Student: The target is a DUF6894 domain-containing protein from Hyphomicrobiales, possibly just one domain of it. Its sequence is: MARYFFDVIDGETRIDTVGTECGSPEEARAEAIVTAGEMVRDALRHFRESSEWQMIVRDEERRPFLNLRFSAEPALP

The starting binder is a nanobody, numbered sequentially here instead of by an antibody scheme: QVQLVESGGRLVQTGGSLRLSCAASGDTFSLAIMGWFRQAPGKEREFVAAIRRSDGKTYYADSVAGRFTISRDNAKNTVALQMNSLKPEDTAIYYCAAPRYSGPLGFMDYWGQGTQVTVSS

Modelled complex:
Amino acid sequence: MARYFFDVIDGETRIDTVGTECGSPEEARAEAIVTAGEMVRDALRHFRESSEWQMIVRDEERRPFLNLRFSAEPALP
Amino acid sequence: QVQLVESGGRLVQTGGSLRLSCAASGDTFSLAIMGWFRQAPGKEREFVAAIRRSDGKTYYADSVAGRFTISRDNAKNTVALQMNSLKPEDTAIYYCAAPRYSGPLGFMDYWGQGTQVTVSS
Repeated sequence: MARYFFDVIDGETRIDTVGTECGSPEEARAEAIVTAGEMVRDALRHFRESSEWQMIVRDEERRPFLNLRFSAEPALP
Repeated sequence: QVQLVESGGRLVQTGGSLRLSCAASGDTFSLAIMGWFRQAPGKEREFVAAIRRSDGKTYYADSVAGRFTISRDNAKNTVALQMNSLKPEDTAIYYCAAPRYSGPLGFMDYWGQGTQVTVSS
């Protein structure tokens, strides 16, 4: 078991100080993907012409373990 | 817009059991996770347990794993915490919490008023 922290940047930086216990790095990755997917889904009704969203998953030493990005941009004519 | 109300806290003896309940009302359609935190006198509030709506995954602090069980009744928008094998160290005010949107366990935005649990020796 190890603890992973899910910091979010979506116009502002929100630091996860609680963390989530995961049984493996693979489990931490799955947790990050599910959580990020739900957060981005919730943001859809606030979708603007250009949107960027990021999650940085960090280990117990706060070292980056995984970086997730979602972006949406209008198609240029 | 979301109100959380805890109930069930009381005095119990060491080794006893207790069930806490949290009812959510208001704009609850998208509450993706609900959980419990606790705060003992003079200590920081700490995570206890949480349950995710989408797949029912549960999360527990190491200090309560195997003794506490969280469950959710989606029809009633309630979450329960069954606490078994209680110890004096479990004495705290227990708070129900939920995020405004989905997010990690640390991104709780709505908090109940708390319910006191006291475990005597």

What does the site look like?

Tutor: It spans a helical face of the target, including E27, E31, T35, E38, M39 and D42, strand residues such as F6, V8, T20 and E21, and a loop from R14 to G19. The structures and binding effects we discuss are presumably reasonable guesses from a structure prediction model, and none is measured. Each mutant is compared with the parent, the best nanobody so far.

Student: Take Y59S+G103T. In CDR2, Y59 rests against target T20 and E31 and hydrogen-bonds to E31, while G103 in CDR3 only grazes target T35 and M39. What happens?

Tutor: The mutant ranks worse, so the parent stays. It has no reliable predicted pose, and neither edit can be singled out.

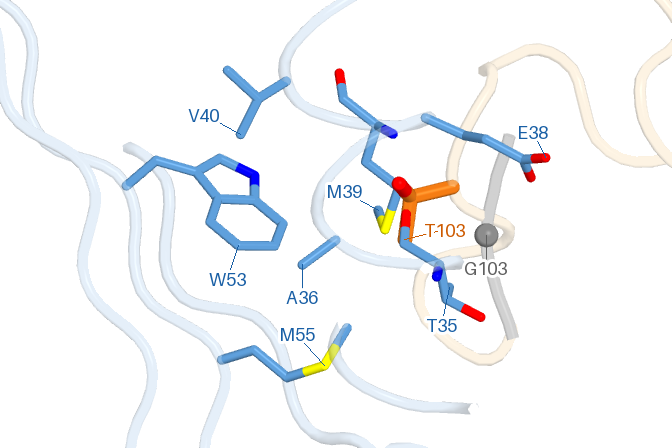
G103T overlaid on the parent's pose near target T35, E38 and M39, with the old side chain gray, the new one orange and target residues blue. In every panel, a dashed line is a polar contact in that particular model; only those that persist from model to model count as bonds in the text.

Student: What about R53L? R53, in CDR2, makes no lasting contact with the target.

Tutor: Computed binding goes down, and the placement becomes uncertain. The edit removes a positive charge near an acidic target, but contacts don't explain the result.

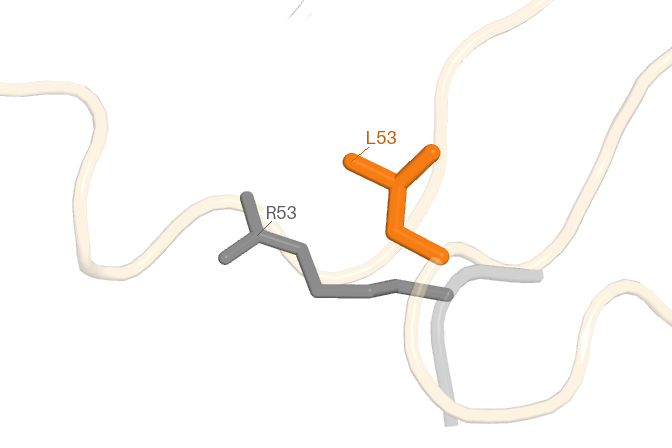
R53L overlaid on the parent's pose, with no target residue close enough to draw.

Student: Y59F+Y101F removes the hydroxyls from Y59, which bonds to target E31, and CDR3's Y101, which lies against target D42. How does that fare?

Tutor: It is expected to be a weaker binder, with no dependable pose. Phenylalanine keeps the ring but cannot hydrogen-bond to a carboxylate, which might matter at either position.

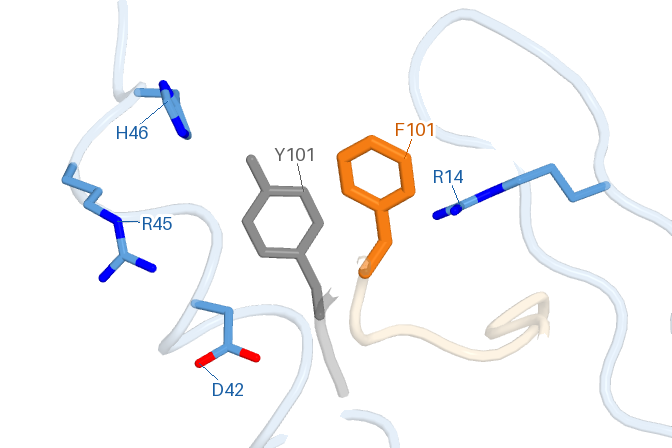
Y101F overlaid on the parent's pose near target R14, D42, R45 and H46.

Student: And S54I, where the CDR2 serine hydrogen-bonds to target E38?

Tutor: It probably ranks worse. The pose is unresolved, though a hydrocarbon side chain would plausibly be a poor partner for that glutamate.

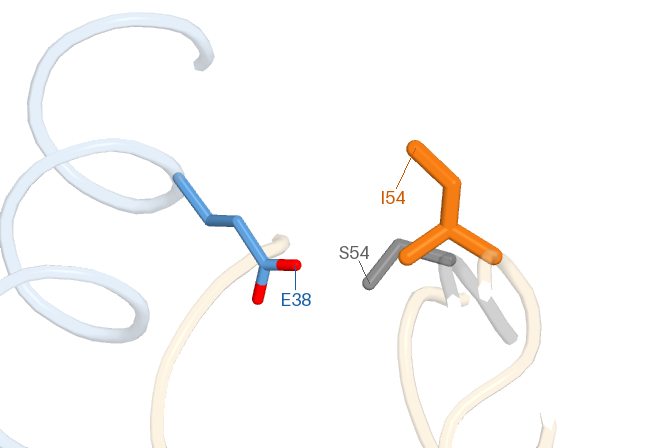
S54I overlaid on the parent's pose beside target E38.

Student: S102 in CDR3 touches target E38 and M39, and bonds to D42 through both backbone and side chain. What does S102L do?

Tutor: It is predicted to diminish binding, and no clear pose emerges. A small polar residue may fit better against this acidic stretch of helix.

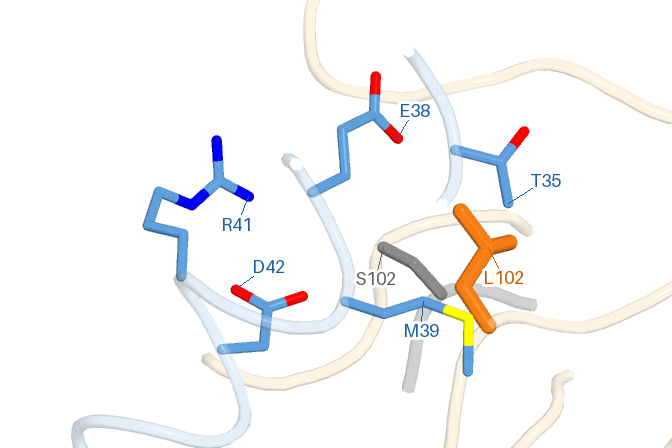
S102L with target T35, E38, M39, R41 and D42.

Student: How about R52L+G103L? CDR2's R52 forms a salt bridge with target E31, and G103 just brushes target T35 and M39.

Tutor: The pair is expected to hurt, and the model cannot place the mutant with confidence. Leucine cannot keep the salt bridge, but the added bulk at 103 could also be responsible.

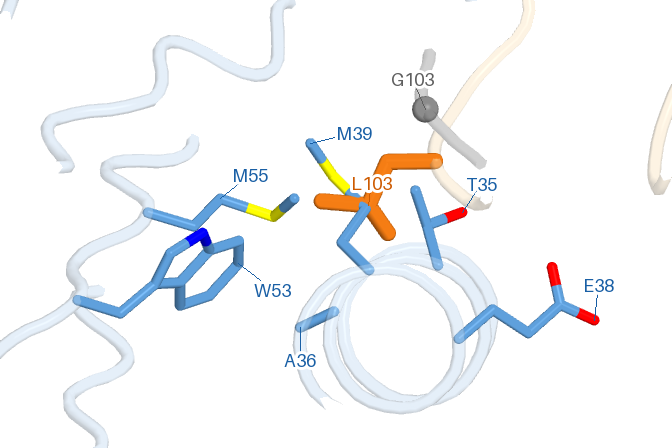
G103L overlaid on the parent's pose near target T35, E38, M39 and W53.

Student: S30, in CDR1, has no steady partner on the target. Does S30T matter?

Tutor: This mutant ranks worse and lacks a trustworthy pose. The contacts offer no explanation.

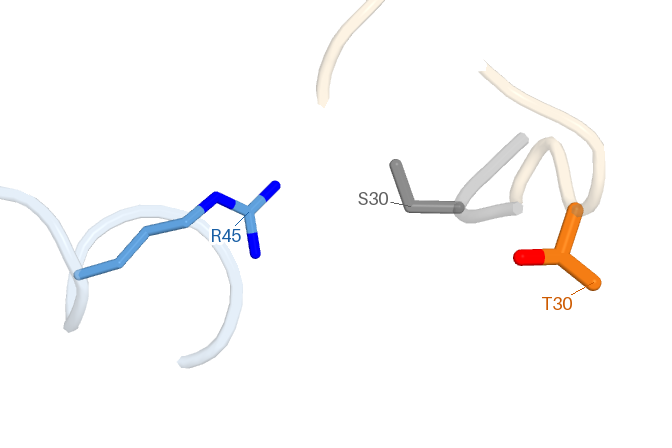
S30T overlaid on the parent's pose near target R45.

Student: Consider S30Y+F107Y. Unlike S30, F107 in CDR3 is well surrounded, by target V8, R14, I15, D16 and M39.

Tutor: Computed binding falls, with no settled pose. A hydroxyl might be awkward in that partly greasy patch, but the edit at 30 is a suspect too.

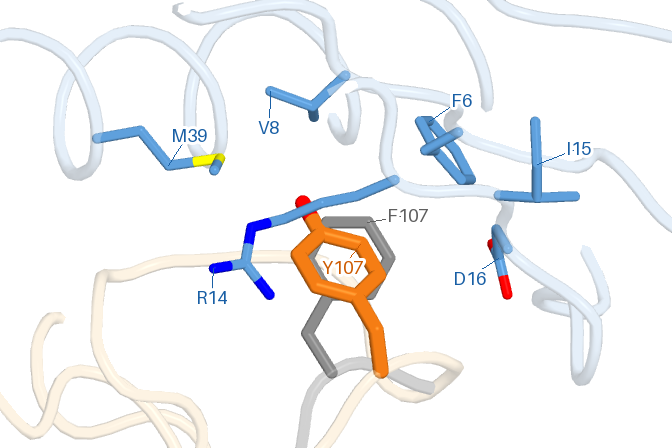
F107Y with target F6, V8, R14, I15, D16 and M39.

Student: G106A+F107L changes that same phenylalanine and the glycine before it, which skims target D16 and V18. What is predicted?

Tutor: A weaker binder is expected, again without a reliable placement. Leucine may cover the patch less well than a flat ring, or alanine may disturb the loop.

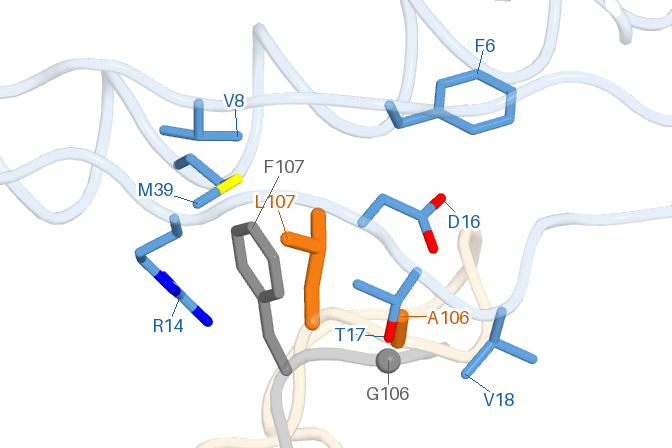
G106A+F107L with target V8, R14, D16, T17, V18 and M39.

Student: And S102E+F107W, replacing the serine bonded to target D42 and the ring beside target V8 and R14?

Tutor: It ranks worse, and its pose is uncertain. Glutamate could be repelled by target E38 and D42, and tryptophan could be too large. The starting design remains the parent.

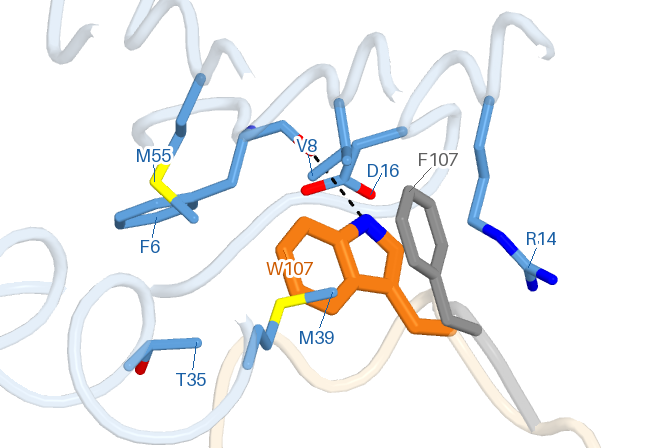
F107W with target F6, V8, R14, D16 and M39.

Student: P99S+G106S puts two serines into CDR3. P99 has no regular target contact, and G106 lightly touches target D16 and V18. How does it compare?

Tutor: Computed binding goes up greatly, and this becomes the parent. S106 sits against target D16 and hydrogen-bonds to it and to the backbone of T17 and V18. S99 still has no steady contact.

The pose also shifts. Binder R100 gains a salt bridge with target D42, and Y101 settles against target E38 and M39, while S102 loses its packing on target E38 and P104 leaves target M39. The small hydroxyl at 106 probably anchors CDR3 to the target loop, but removing the proline may help CDR3 rearrange, so the credit belongs to the pair.

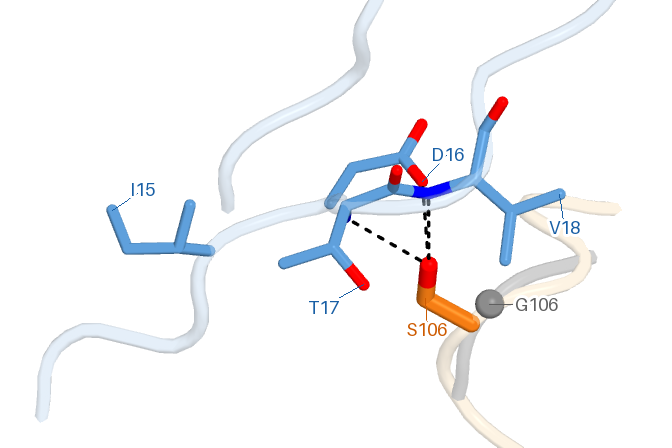
G106S with target I15, D16, T17 and V18.

Student: What about S106Y+F107Y? S106 has those bonds to the target loop, and F107 now contacts target V8, R14, I15 and D16.

Tutor: That is predicted to diminish binding, so the parent stands. Y106 lies along target R14, I15 and D16 and bonds to the R14 backbone, while Y107 touches target R14 and M39. The serine's bonds are gone, and binder L105 leaves target V18. Tyrosine at 106 seems too long to put its hydroxyl where serine does, though both edits may contribute.

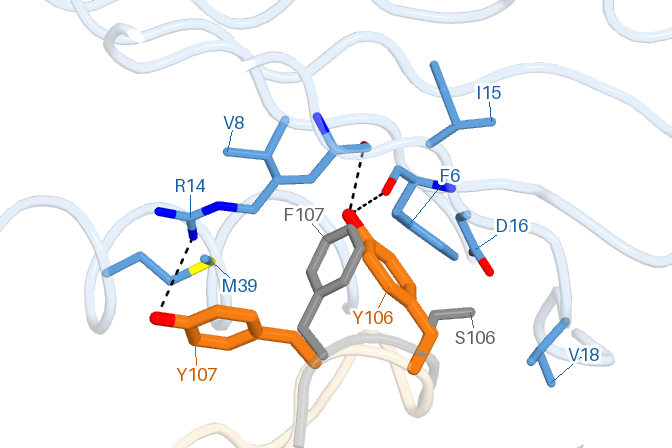
S106Y+F107Y with target V8, R14, I15, D16, V18 and M39.

Student: Now Y59S+G103V. In this parent Y59 rests only on target T20, and G103 still grazes target T35 and M39.

Tutor: This is expected to be a stronger binder, and both edits carry forward. V103 nestles against target F6, T20, E31 and T35, apparently filling space between strand and helix that glycine leaves empty. S59 makes no steady contact. Binder Y101 gains target T35, S102 loses its bonds to target E38, and framework D62 is no longer near the like-charged target E21.

Y59S ranks worse when paired with G103T, but that mutant has a different parent, so it is no clean comparison of valine and threonine.

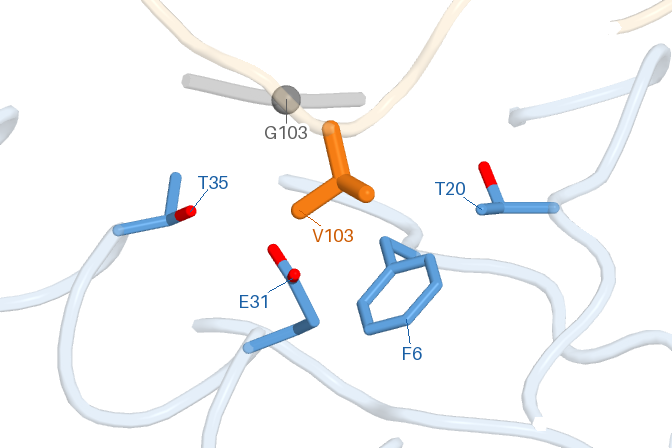
G103V with target F6, T20, E31 and T35.

Student: Next door, P104 sits against target F6 and D16. What does P104Y do?

Tutor: Computed binding drops sharply. Y104 contacts target V8, R14 and M39 instead, and binder K57 gains packing on target E21. Proline's compact, rigid ring probably both fits against target F6 and holds the shape of CDR3.

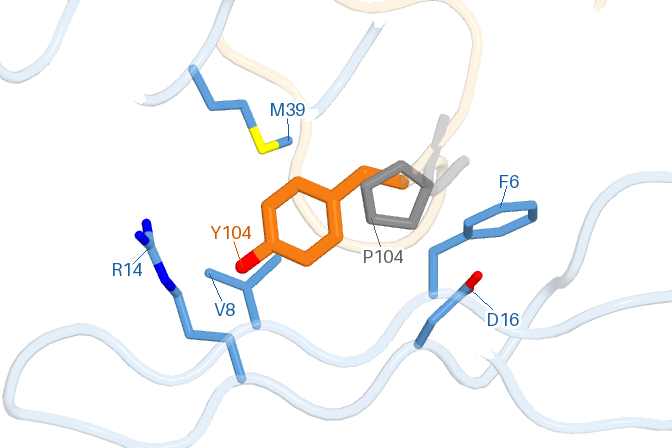
P104Y with target F6, V8, R14, D16 and M39.

Student: And K57R+L105M? K57 in CDR2 bonds to the backbone of target E21, and L105 in CDR3 leans on target V18.

Tutor: The mutant ranks worse. R57 keeps that bond, lies against target E21 and forms a salt bridge with target E27, while M105 moves to target T20. Binder F107 picks up target V8 and D16, but S106 loses its bonds to the target's T17 and V18 backbone. That loss may outweigh the gains.

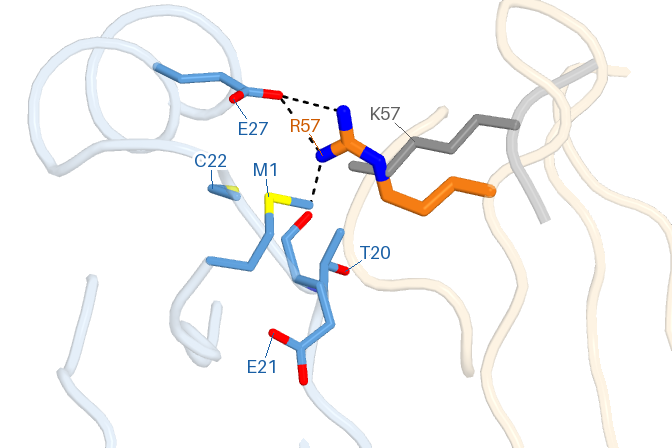
K57R with target T20, E21, C22 and E27.

Student: R100K+L105Y changes the arginine paired with target D42 and the leucine on target V18. What happens there?

Tutor: It is expected to be a much weaker binder. Yet K100 keeps the salt bridge, Y105 still touches target V18, and binder F107 gains target V8 and D16. The contacts don't account for so large a drop.

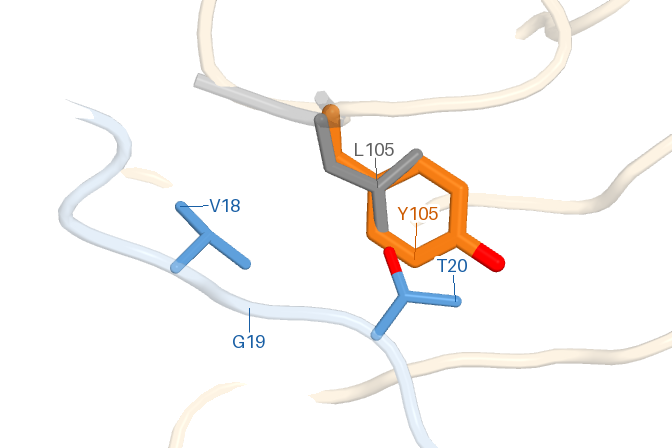
L105Y with target V18, G19 and T20.

Student: How about K57I+F107P? K57 has its bond to the target's E21 backbone, and F107 lies against target R14 and I15.

Tutor: The pair is expected to hurt badly, and no credible pose remains. Isoleucine lacks lysine's charge and hydrogen-bonding tip, while proline removes the aromatic ring and constrains the backbone. Either could be costly.

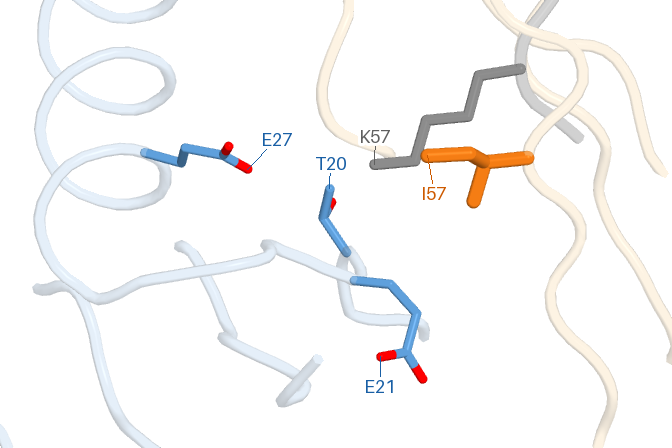
K57I with target T20, E21 and E27.

Student: A32, in CDR1, makes no consistent contact with the target. What comes of A32K?

Tutor: It is predicted to boost binding and joins the parent. K32 forms a salt bridge with target E38. As the only edit, it earns the credit, probably because lysine reaches an acid that alanine cannot.

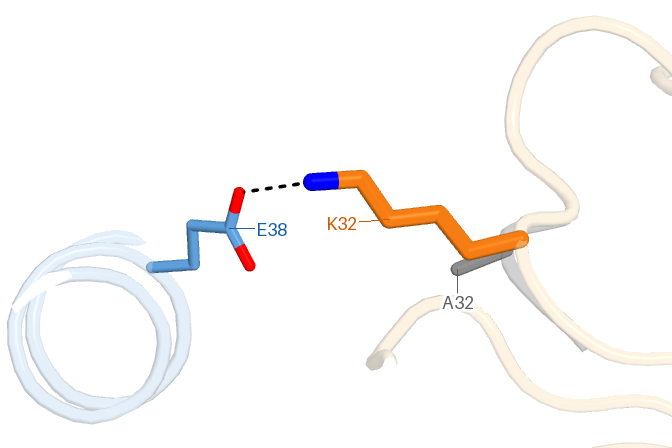
A32K with target E38.

Student: And R53L+P104G? R53 still has no steady target partner, and P104 rests on target F6 and D16.

Tutor: Computed binding goes down, so neither edit is kept. L53 finds no partner, and G104 only brushes target F6, D16 and T20. Binder S106 gains a bond to target T17 and F107 gains target D16, but K57 loses a salt bridge it has with target E27 in this parent. Glycine probably gives up proline's packing and rigidity, although R53L also ranks worse alone in the starting design.

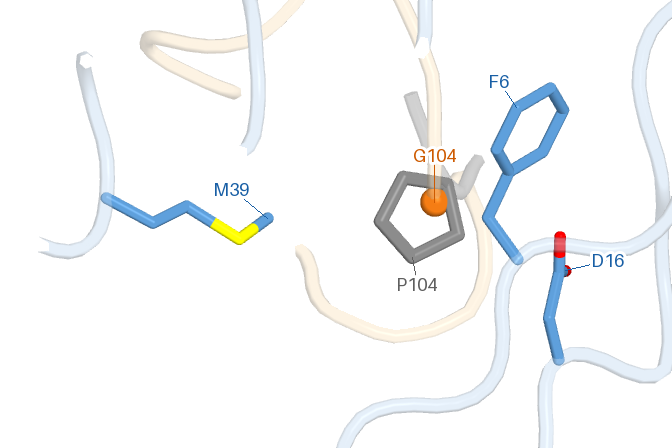
P104G with target F6, D16 and M39.

Student: Which design is best overall?

Tutor: The one with A32K+Y59S+P99S+G103V+G106S, which ranks far better than the start and has a confidently predicted interface: QVQLVESGGRLVQTGGSLRLSCAASGDTFSLKIMGWFRQAPGKEREFVAAIRRSDGKTSYADSVAGRFTISRDNAKNTVALQMNSLKPEDTAIYYCAASRYSVPLSFMDYWGQGTQVTVSS

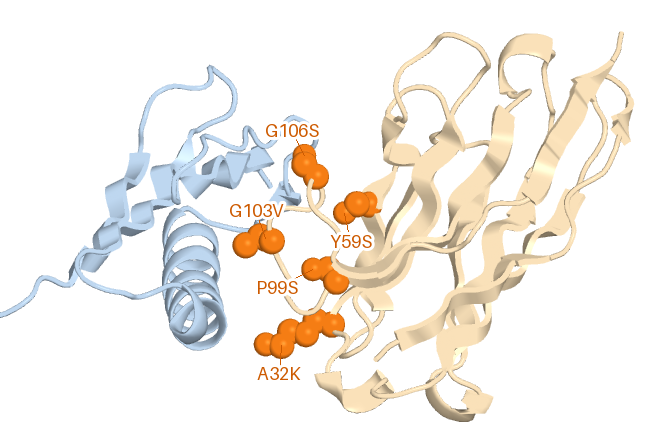
The final complex, with the target pale blue, the binder pale orange and the side chains that differ from the start as orange spheres.

Student: So what does this target want from a binder?

Tutor: The predictions favor positive side chains facing its acidic helix: binder K32 for target E38, R52 for E31, K57 for E27 and R100 for D42. Binder Y101 lies along that helix and also hydrogen-bonds to target D42.

On the strands and loop, they favor a closely fitted CDR3. That means a compact hydrophobic residue at 103 against target F6, T20 and T35, proline at 104 against target F6 and D16, and a small hydroxyl at 106 for target D16 and the T17 and V18 backbone. Binder L105 and framework F47 cover target V18, and F107 covers target V8, R14 and I15. Serines at 59 and 99 make no steady contact, and their own contributions are unknown.

The predictions disfavor tyrosine at 104 and leucine at 53 or 102. On weaker evidence from paired edits, they also argue against bulky rings at 105 or 106, replacing F107, and swapping the charges at 52 or 57 for hydrophobic side chains.